The target is a cold shock domain-containing protein from Zooshikella, or possibly just one domain of it. The site lies mostly on its strands and includes a short loop between two of them. The binder is an antibody Fv, numbered sequentially along each chain. All structures and binding effects described here are computed, and none has been measured.

Target sequence: MNTQCVGHVKWYCQNNGIGCIDIDGVIQVYINHSSFKEPGRYQLTPGQEVRLLLSRKGKGTHLASHVSPI

Starting antibody: VH: QVQLVQSGAEVKKPGSSVKVSCKAFGGSISNLVLSWVRQAPGQGLEWMGRISALFDAANYAQKFQGRVTLIADKSTNTAYMELSSLRSEDTAVYYCAGIRTGTRSLGLEIWGQGTMVTVSS VL: DIQMTQSPSSLSASVGDRVTITCRASQGISNYLAWYQQKPEKAPKSLIYAASSLESGVPSRFSGSGSGTDFTLTISSLQPEDFATYYCQQDYNVPATFGGGTKVEIK

Structure prediction before any mutation:
């Protein structure tokens, strides 16, 4: 089950295309280049808002997809 | 505007449990991330944990892990904090405080009025 | 846990004074810092979020600055209603710890 939500970039490494999105201070989810809605090179900064789909991967873990900058 | 109204003061004996309620008015609890913060008499603020009803997710300060349970009841639009194995040092005012999900203001925008819990033998 | 050290623990000031309160984090917290005002027997009130953003309805005499580990709350011209206790809080990591508070008293 996927939930559309807004998160905030906690950190992002542009060279490797990996990062961490915080959602409401209760969920932190890691992203990579395949997590983004559109292919491309992104520059994300801490605190930046992003829209994403959040799905439950297992107990206490989540997967982000369709990530896009707002 | 969303308001948070908490249950009334309680006097408890050591070893017992307390369950403080926090009812939301003017908005759905599913749109809030609720934190619980306590303040012992004459002391500062202490963060206990927070819960999101939308994501069915909570996290707790390590100090309270195992003694505190946070609950969000969408059907009654009410959140609860249950603290077990009470000790005299748990005497404090307990606040629920929140922010709207997805806004990420970092600050706790909305505060309940507080609930005094007194633990005495 | 991230420790938040506020200073001073208390201060005395007159109406019209510029007041500066500092908060130091034991590790970097980016801009994940909030400031609260609390009057006796009342719930805290949010003043500043994200280190420097004013909450709606907060007077412009309040300002926040800083990033990383060192943060400052400034009241540019103290008013009678500003005599209160002020707290910082980090929300970079769980637990979202508060500073010890700064009591601002009338001189």
């Amino acid at each position: 089950m996927n939930t559309q939500c807004v998160g905030h970039v906690k950190w992002y490494c542009q060279n490797n295309g990996i990062g961490c999105i915080d959602i409401d201070g209760v969920i932190q989810v890691y992203i990579n280049h395949s997590s983004f809605k559109e292919p491309g090179r992104y520059q994300l900064t801490p605190g930046q808002e992003v829209r994403l789909l959040l799905s439950r991967k297992g107990k206490g873990t989540h997967l982000a997809s369709h990530v896009s900058p707002i | 505007q969303v308001q948070l109204v908490q249950s009334g003061a309680e006097v408890k004996k050591p070893g017992s449990s307390v369950k403080v309620s926090c009812k939301a008015f003017g908005g759905s609890i599913s749109n809030l991330v609720l934190s619980w913060v306590r303040q012992a008499p004459g002391q500062g603020l202490e963060w206990m944990g927070r819960i999101s009803a939308l994501f069915d997710a909570a996290n707790y300060a390590q100090k309270f892990q195992g003694r505190v349970t946070l609950i969000a009841d969408k059907s009654t639009n009410t959140a609860y904090m249950e603290l077990s194995s009470l000790r005299s040092e748990d005497t404090a005012v307990y606040y629920c405080a929140g922010i709207r999900t997805g806004t990420r203001s970092l600050g706790l925008e909305i505060w309940g009025q507080g609930t005094m819990v007194t633990v005495s033998s | 846990d991230i420790q938040m050290t506020q200073s001073p623990s208390s201060l005395s000031a007159s109406v019209g004074d510029r007041v500066t309160i500092t908060c130091r984090a034991s590790q970097g917290i980016s801009n994940y810092l909030a400031w609260y005002q609390q009057k006796p027997e009342k719930a805290p009130k949010s003043l500043i979020y994200a280190a420097s953003s004013l909450e709606s309805g907060v007077p412009s005499r309040f300002s926040g600055s800083g990033s990383g580990t060192d943060f400052t709350l400034t009241i540019s011209s103290l008013q009678p209603e500003d005599f209160a206790t002020y707290y910082c809080q980090q929300d970079y990591n769980v637990p979202a710890t508060f500073g010890g508070g700064t009591k601002v008293e009338i001189k």

At the start, heavy-chain Val33, Thr101 and Gly102 meet target Asp24 in that loop, while heavy-chain Arg50 and Asn59 hydrogen-bond to the backbone of target Gly25. Each mutant is built on and compared with the reference, the best design so far, which at first is the starting antibody.

## Mutant 1

What does heavy-chain Phe55Arg + Asn59Ile do? Predicted binding is about unchanged, so neither change is kept. Arg55 gives up the ring's packing against target Cys5 and Leu54 but forms a salt bridge with target Asp24. Ile59 trades the hydrogen bond to target Gly25 for contact with target Val26. The gains and losses may cancel.

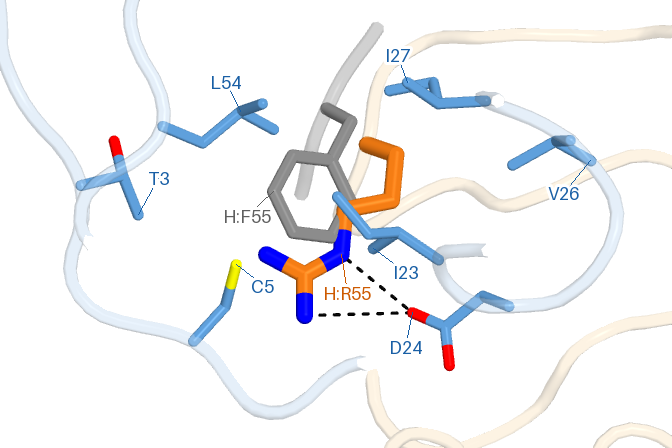
Heavy-chain Phe55Arg near target Cys5, Ile23, Asp24 and Ile27, with the old side chain gray, the new one orange and target residues blue. In every panel, a dashed line is a polar contact in that particular model; a bond that most other predictions lack is treated as absent in the text.

## Mutant 2

How does light-chain Ser30Tyr + Tyr92Val fare? It is predicted to be tolerated, without displacing the reference. Tyr30 rests against target Pro46, which serine only grazes. Val92 keeps the hydrogen bond to target Lys10, which comes from the antibody backbone and needs no ring.

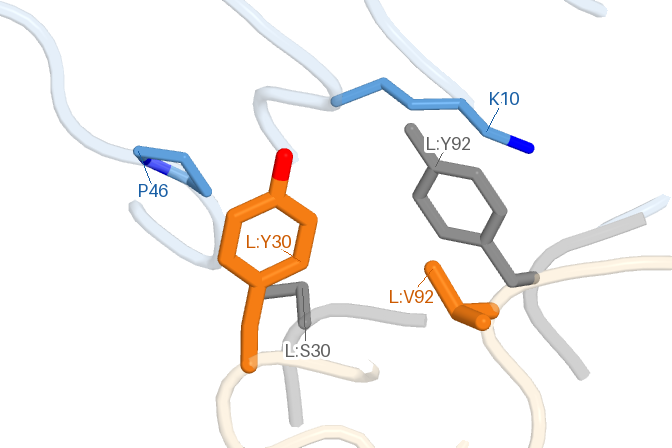
Light-chain Ser30Tyr + Tyr92Val with target Lys10 and Pro46.

## Mutant 3

What follows from heavy-chain Val33Phe + Phe55Trp + Ala57Gly with light-chain Asn93Gly? Computed binding goes down sharply, and the mutant is dropped. The original residues touch target Asp24, the hydrophobic patch around Ile23, Val26 and Lys10, respectively. The mutant cannot be placed reliably, so crowding by the larger rings is only a guess.

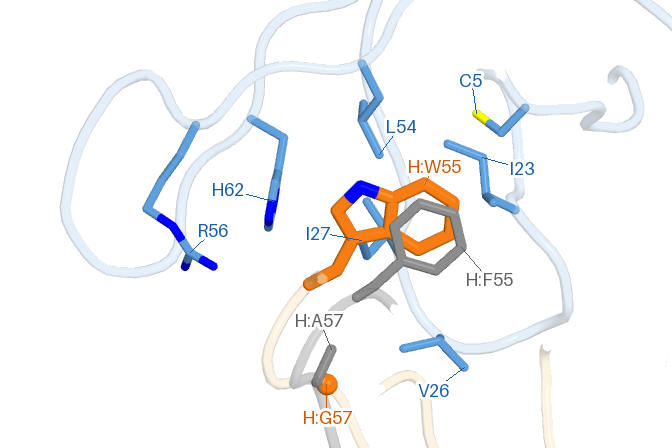
Heavy-chain Phe55Trp + Ala57Gly near target Cys5, Ile23, Val26 and Ile27.

## Mutant 4

Does heavy-chain Thr103Leu + Arg104Gln make a difference? Computed binding stays about level, and the reference stands. Position 103 makes only glancing contact either way. Gln104 still lies against target His8 but loses the salt bridge to target Asp22, suggesting that this charge pair contributes little.

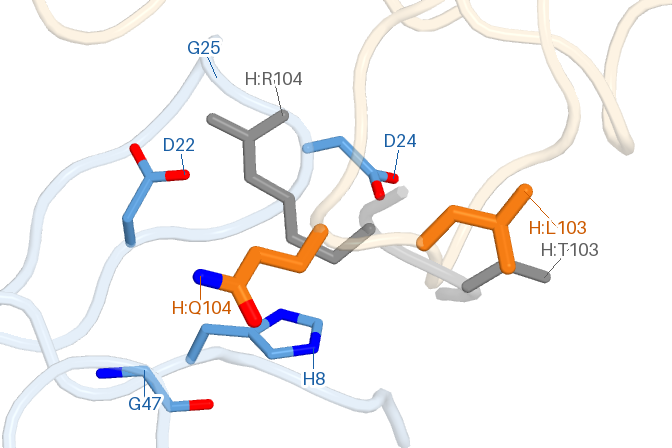
Heavy-chain Thr103Leu + Arg104Gln beside target His8, Asp22 and Asp24.

## Mutant 5

What about heavy-chain Val33His + Arg50Asn + Ala57Ile + Asn59His? The calculation strongly disfavors it, and it is set aside. All the replaced residues contact the target stretch from Asp24 to Val26. No dependable structure emerges, though asparagine is plausibly too short to reach the target Gly25 backbone as Arg50 does.

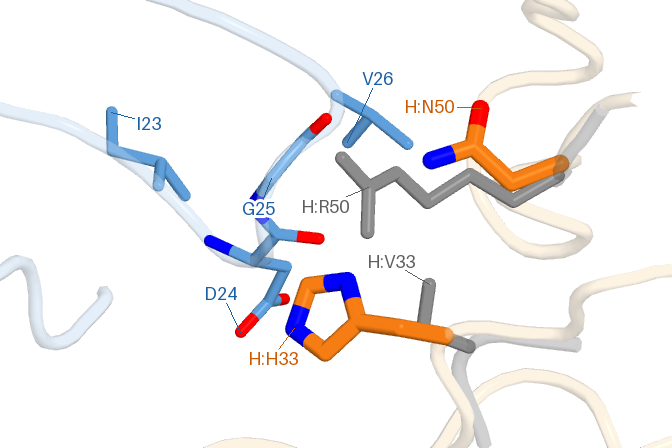
Heavy-chain Val33His + Arg50Asn, laid onto the reference pose, with target Asp24, Gly25 and Val26.

## Mutant 6

Where does heavy-chain Phe55Leu with light-chain Tyr32Asp lead? Predicted binding is improved, and this becomes the reference. Leu55 keeps hydrophobic contact with target Ile23 and Ile27 while releasing target Cys5, Leu54 and Arg56. Next door, heavy-chain Leu54 now meets target Thr3.

On the light chain, Asp32 loses tyrosine's faint contact with target Val9 and Gly47, and Asn93 loses its hydrogen bond to target Lys10. The smaller leucine may let its loop settle better, but the contacts do not clearly explain the gain, and either change could be responsible.

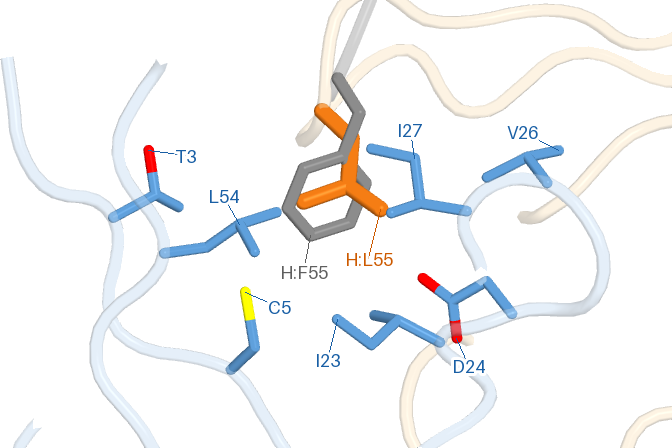
Heavy-chain Phe55Leu among target Thr3, Cys5, Ile23 and Ile27.

## Mutant 7

How does heavy-chain Arg50Met + Leu54Phe + Leu55Asn + Arg104Leu compare? It is predicted to be very damaging and is not kept. Its placement is uncertain, but methionine cannot reproduce arginine's hydrogen bond to target Gly25, and asparagine offers little hydrophobic surface to target Ile23 and Ile27. Either loss might matter.

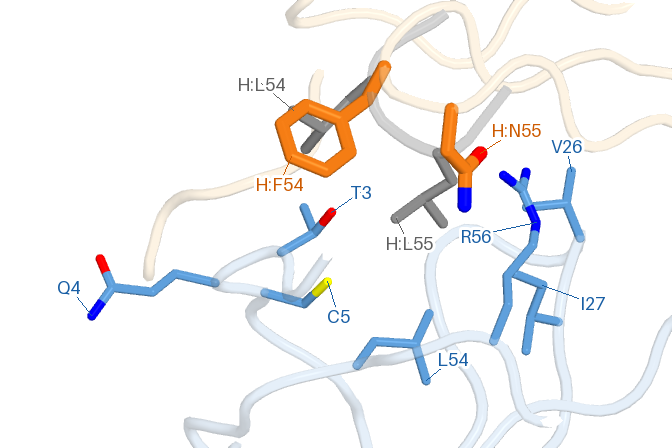
Heavy-chain Leu54Phe + Leu55Asn, overlaid on the reference pose, near target Thr3, Gln4 and Ile27.

## Mutant 8

What happens with heavy-chain Ser52Thr + Leu55Ser? Predicted binding is greatly reduced, so the reference holds. Ser52 only brushes target Asp24 and Val26, whereas Leu55 sits against target Ile23 and Ile27. Losing that packing is a likely cause, although without a trustworthy structure, threonine's extra methyl group cannot be ruled out.

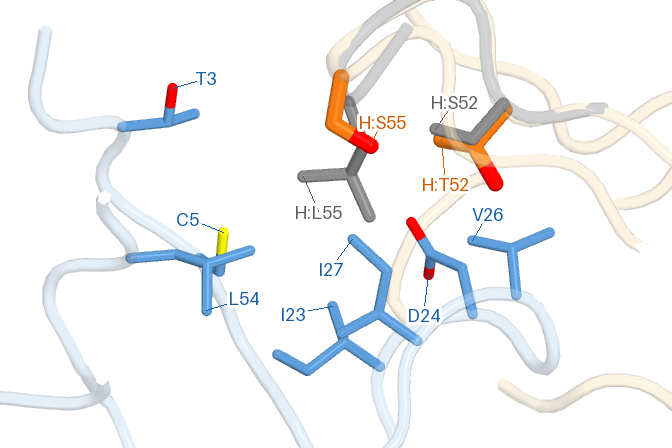
Heavy-chain Ser52Thr + Leu55Ser, laid onto the reference pose, with target Ile23, Asp24, Val26 and Ile27.

## Mutant 9

What is the effect of heavy-chain Arg50Glu with light-chain Val94Asn? Computed binding falls steeply, and the pair is discarded. In the reference, Arg50 hydrogen-bonds to target Gly25, which Val94 scarcely reaches. The mutant has no well-defined placement. Glutamate cannot donate that bond and would bring negative charge near target Asp24, making it a plausible culprit.

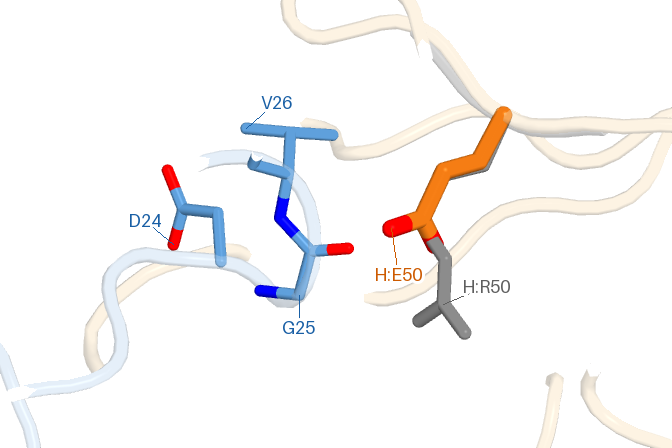
Heavy-chain Arg50Glu, overlaid on the reference pose, beside target Asp24, Gly25 and Val26.

## Mutant 10

How does the calculation treat heavy-chain Arg50Lys + Leu55Ile + Asp56Phe + Gly102Asp? It strongly disfavors the set, leaving the reference in place. The new contacts are uncertain, but the Gly102 backbone bonds to target Asp24, so aspartate there could bring like charges together. Lysine and isoleucine also differ in shape from the residues they replace, despite similar chemistry.

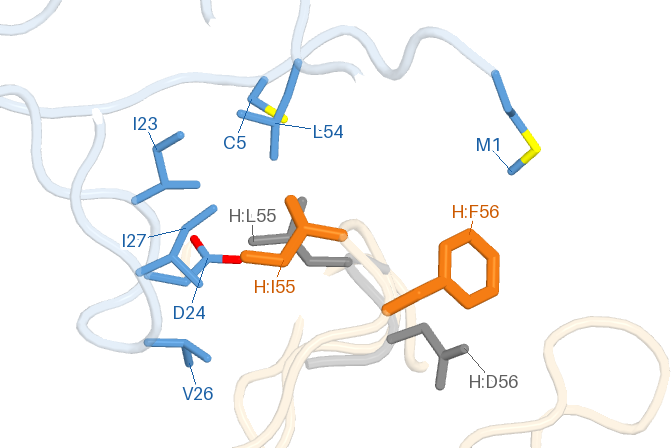
Heavy-chain Leu55Ile + Asp56Phe near target Met1, Cys5, Ile23 and Ile27.

## Mutant 11

Does heavy-chain Ser52His + Ser105Phe shift the balance? Predicted binding is essentially unchanged, and neither change is carried forward. His52 hydrogen-bonds to target Asp24, while position 105 remains without lasting contact. Heavy-chain Leu55 swaps target Ile23 for target Thr3, Cys5 and Leu54, and heavy-chain Ala57 leaves target Val26. This rearrangement may offset the new bond.

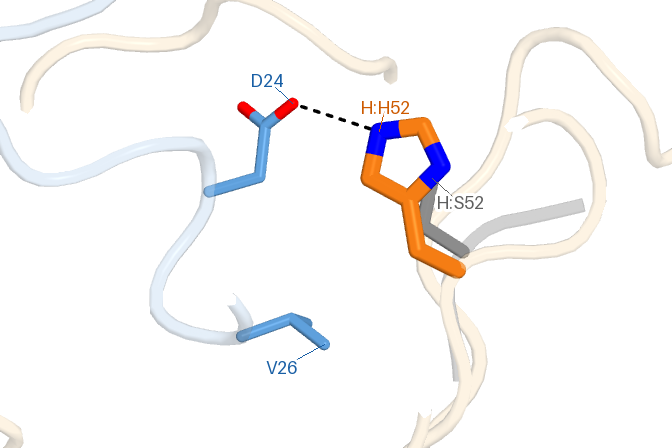
Heavy-chain Ser52His with target Asp24 and Val26.

## Mutant 12

What comes of heavy-chain Val33Pro + Thr101Val? The pair is predicted to be tolerated, and the reference stays. Compact Pro33 still touches target Asp24, while position 101 moves from that residue to target Val6. Heavy-chain Ser52 gains a hydrogen bond to target Asp24 as heavy-chain Gly102 loses its own. Light-chain Asp32 also forms a salt bridge with target Lys10, with no evident net benefit.

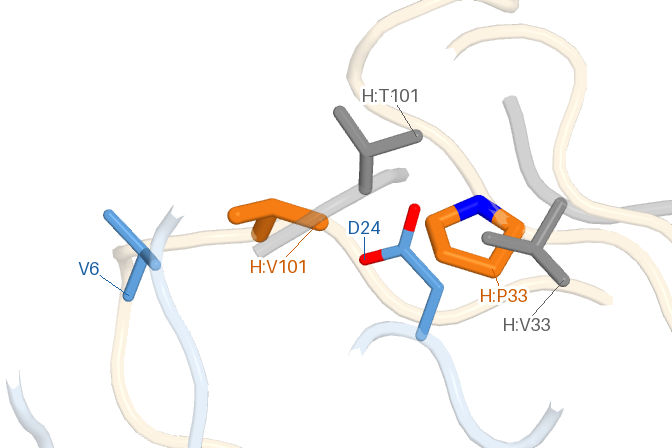
Heavy-chain Val33Pro + Thr101Val with target Val6 and Asp24.

## Mutant 13

What about heavy-chain Leu34Ile + Leu54Tyr + Thr101Arg with light-chain Val94Asn? Computed binding goes up, and all these changes enter the reference. Tyr54 keeps contact with target Thr3 and adds a hydrogen bond to the target Gln4 backbone. Arg101 brings a positive charge and a salt bridge to target Asp24, while Asn94 bonds to the target Gly25 backbone, which valine's side chain cannot do. Position 34 stays off the interface.

Elsewhere, heavy-chain Ser52 gains a hydrogen bond to target Asp24, and heavy-chain Asn59 and Gly102 lose theirs to the target loop. Better polar pairing probably helps, though no single change can take the credit. The presence of Val94Asn here also points toward Arg50Glu as the problem in mutant 9.

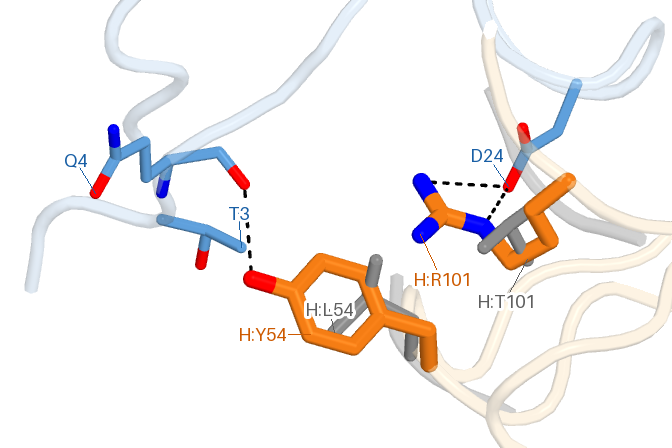
Heavy-chain Leu54Tyr + Thr101Arg with target Thr3, Gln4 and Asp24.

## Mutant 14

How does heavy-chain Arg104Leu + Ser105His fare? Predicted binding is reduced, so the pair is dropped. Leu104 lies against target His8, whereas arginine only skims target Glu49. His105 loses serine's light touch on target His8. These small differences do not explain the decline.

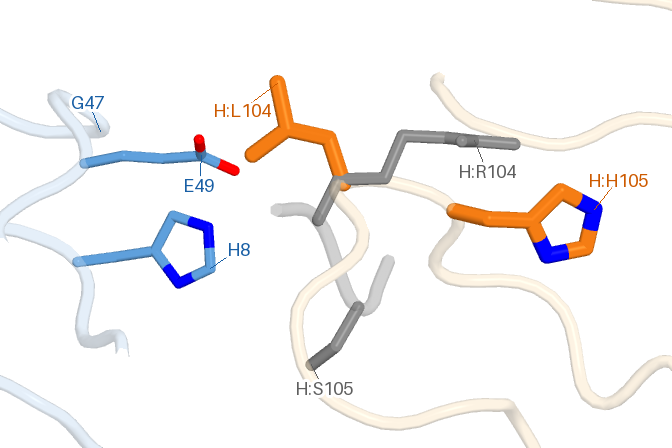
Heavy-chain Arg104Leu + Ser105His near target His8, Gly47 and Glu49.

## Mutant 15

What does heavy-chain Arg50Phe + Ser52Ala + Tyr54Arg with light-chain Asn94Met do? It is predicted to be severely damaging and is set aside. The replaced residues hydrogen-bond to target Gln4, Asp24 and Gly25. No reliable complex is obtained, but phenylalanine, alanine and methionine side chains cannot donate such bonds, so the polar network around the target loop is probably lost.

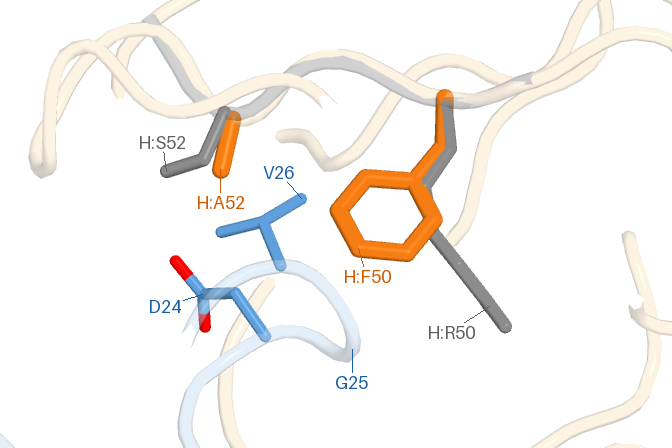
Heavy-chain Arg50Phe + Ser52Ala, laid onto the reference pose, near target Asp24, Gly25 and Val26.

## Mutant 16

What happens with heavy-chain Ile99Ala + Gly107Pro? The pair is predicted to be advantageous and joins the reference. Neither position holds a contact with the target before or after, but heavy-chain Leu106 now rests against target Asp24. The effect is presumably indirect: proline restricts the backbone and alanine frees space, and either could reshape the antibody's CDR-H3 loop.

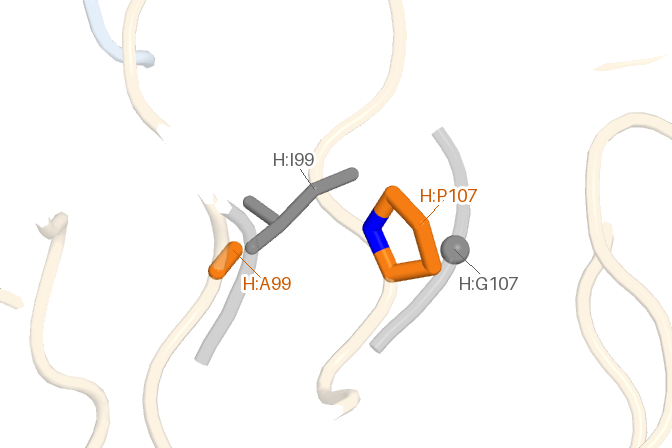
Heavy-chain Ile99Ala + Gly107Pro, with no target residue close enough to be drawn.

## Mutant 17

Where does heavy-chain Arg104Leu with light-chain Glu55Gln lead? Computed binding goes down, and the reference is retained. Leu104 keeps contact with target His8 and Gly47, but its backbone no longer hydrogen-bonds to that histidine. Heavy-chain Leu55 also leaves target Ile27. Light-chain position 55 has no lasting contact either way, so suspicion falls on Arg104Leu, shared with mutant 14 but never tested alone.

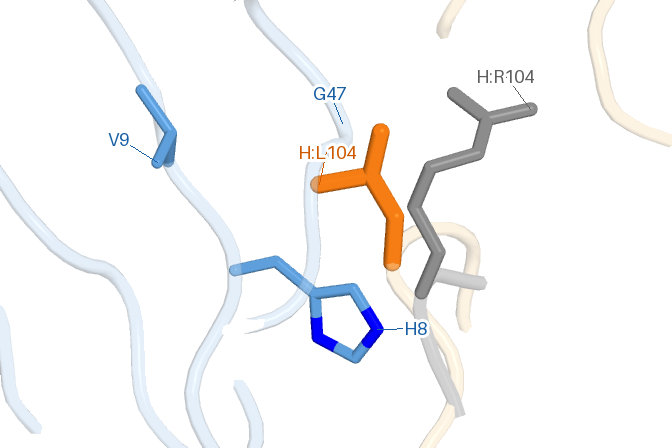
Heavy-chain Arg104Leu beside target His8, Val9 and Gly47.

## Mutant 18

How does heavy-chain Val33Tyr + Arg104Asn compare? It is heavily disfavored by the calculation and is not kept. Val33 sits against target Asp24, and Arg104 against target His8 and Gly47. The new arrangement is unresolved, but crowding by a ring at position 33 would also fit mutants 3 and 5. Losing arginine may add to the cost.

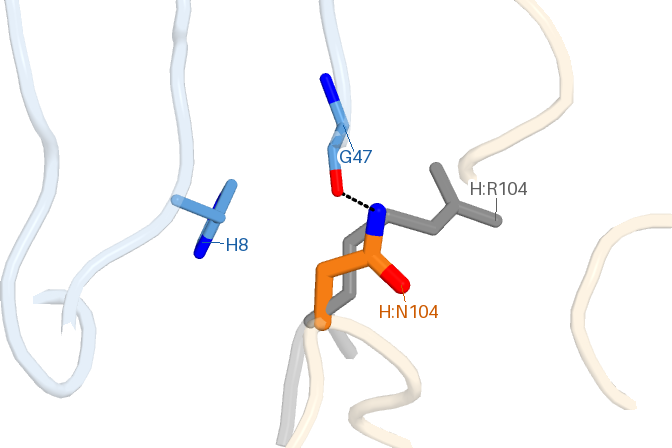
Heavy-chain Arg104Asn with target His8 and Gly47.

## What the predictions favor

The best design is mutant 16. It carries heavy-chain Leu34Ile + Leu54Tyr + Phe55Leu + Ile99Ala + Thr101Arg + Gly107Pro and light-chain Tyr32Asp + Val94Asn. Its predicted binding is greatly improved over the start, with moderate confidence in the modelled interface.

Final antibody: VH: QVQLVQSGAEVKKPGSSVKVSCKAFGGSISNLVISWVRQAPGQGLEWMGRISAYLDAANYAQKFQGRVTLIADKSTNTAYMELSSLRSEDTAVYYCAGARRGTRSLPLEIWGQGTMVTVSS VL: DIQMTQSPSSLSASVGDRVTITCRASQGISNDLAWYQQKPEKAPKSLIYAASSLESGVPSRFSGSGSGTDFTLTISSLQPEDFATYYCQQDYNNPATFGGGTKVEIK

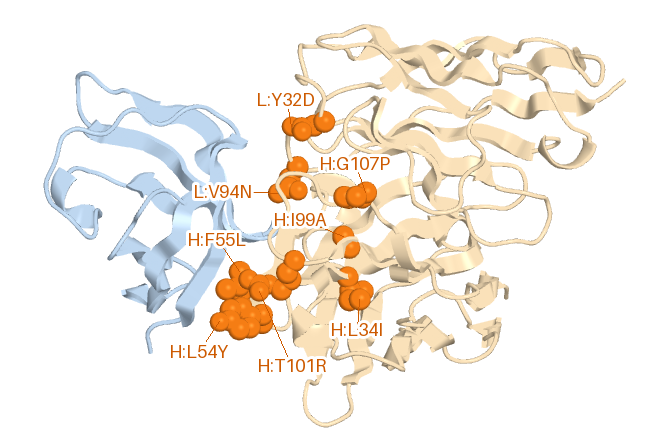
The whole final complex, with the target pale blue, the antibody pale orange and side chains that differ from the start as orange spheres.

The predictions favor a binder that surrounds the target's Asp24 and Gly25 loop with hydrogen-bond donors and positive charge. Heavy-chain Arg101 and Ser52 pair with the aspartate, while heavy-chain Val33 and Leu106 pack around it. Heavy-chain Arg50 and light-chain Asn94 bond to the glycine backbone.

On the strands, they favor leucine at heavy-chain 55 against target Ile23 and Ile27, although phenylalanine and arginine can also cover that patch. Small heavy-chain Ala57 meets target Val26 and Ile27, and heavy-chain Tyr54 combines packing with hydrogen bonding at target Thr3 and Gln4. Heavy-chain Gly102 and Arg104 hold target His8 through their backbones, and light-chain Tyr92 and Asn93 engage target Lys10. Away from the contact surface, heavy-chain Ala99 and Pro107 are favored as a pair.

The warnings are less certain, because they come from combined changes. On the heavy chain, the predictions argue against replacing Arg50, placing an aromatic ring at 33, using a short polar residue at 55 or putting leucine at 104. They also discourage new acidic side chains near target Asp24.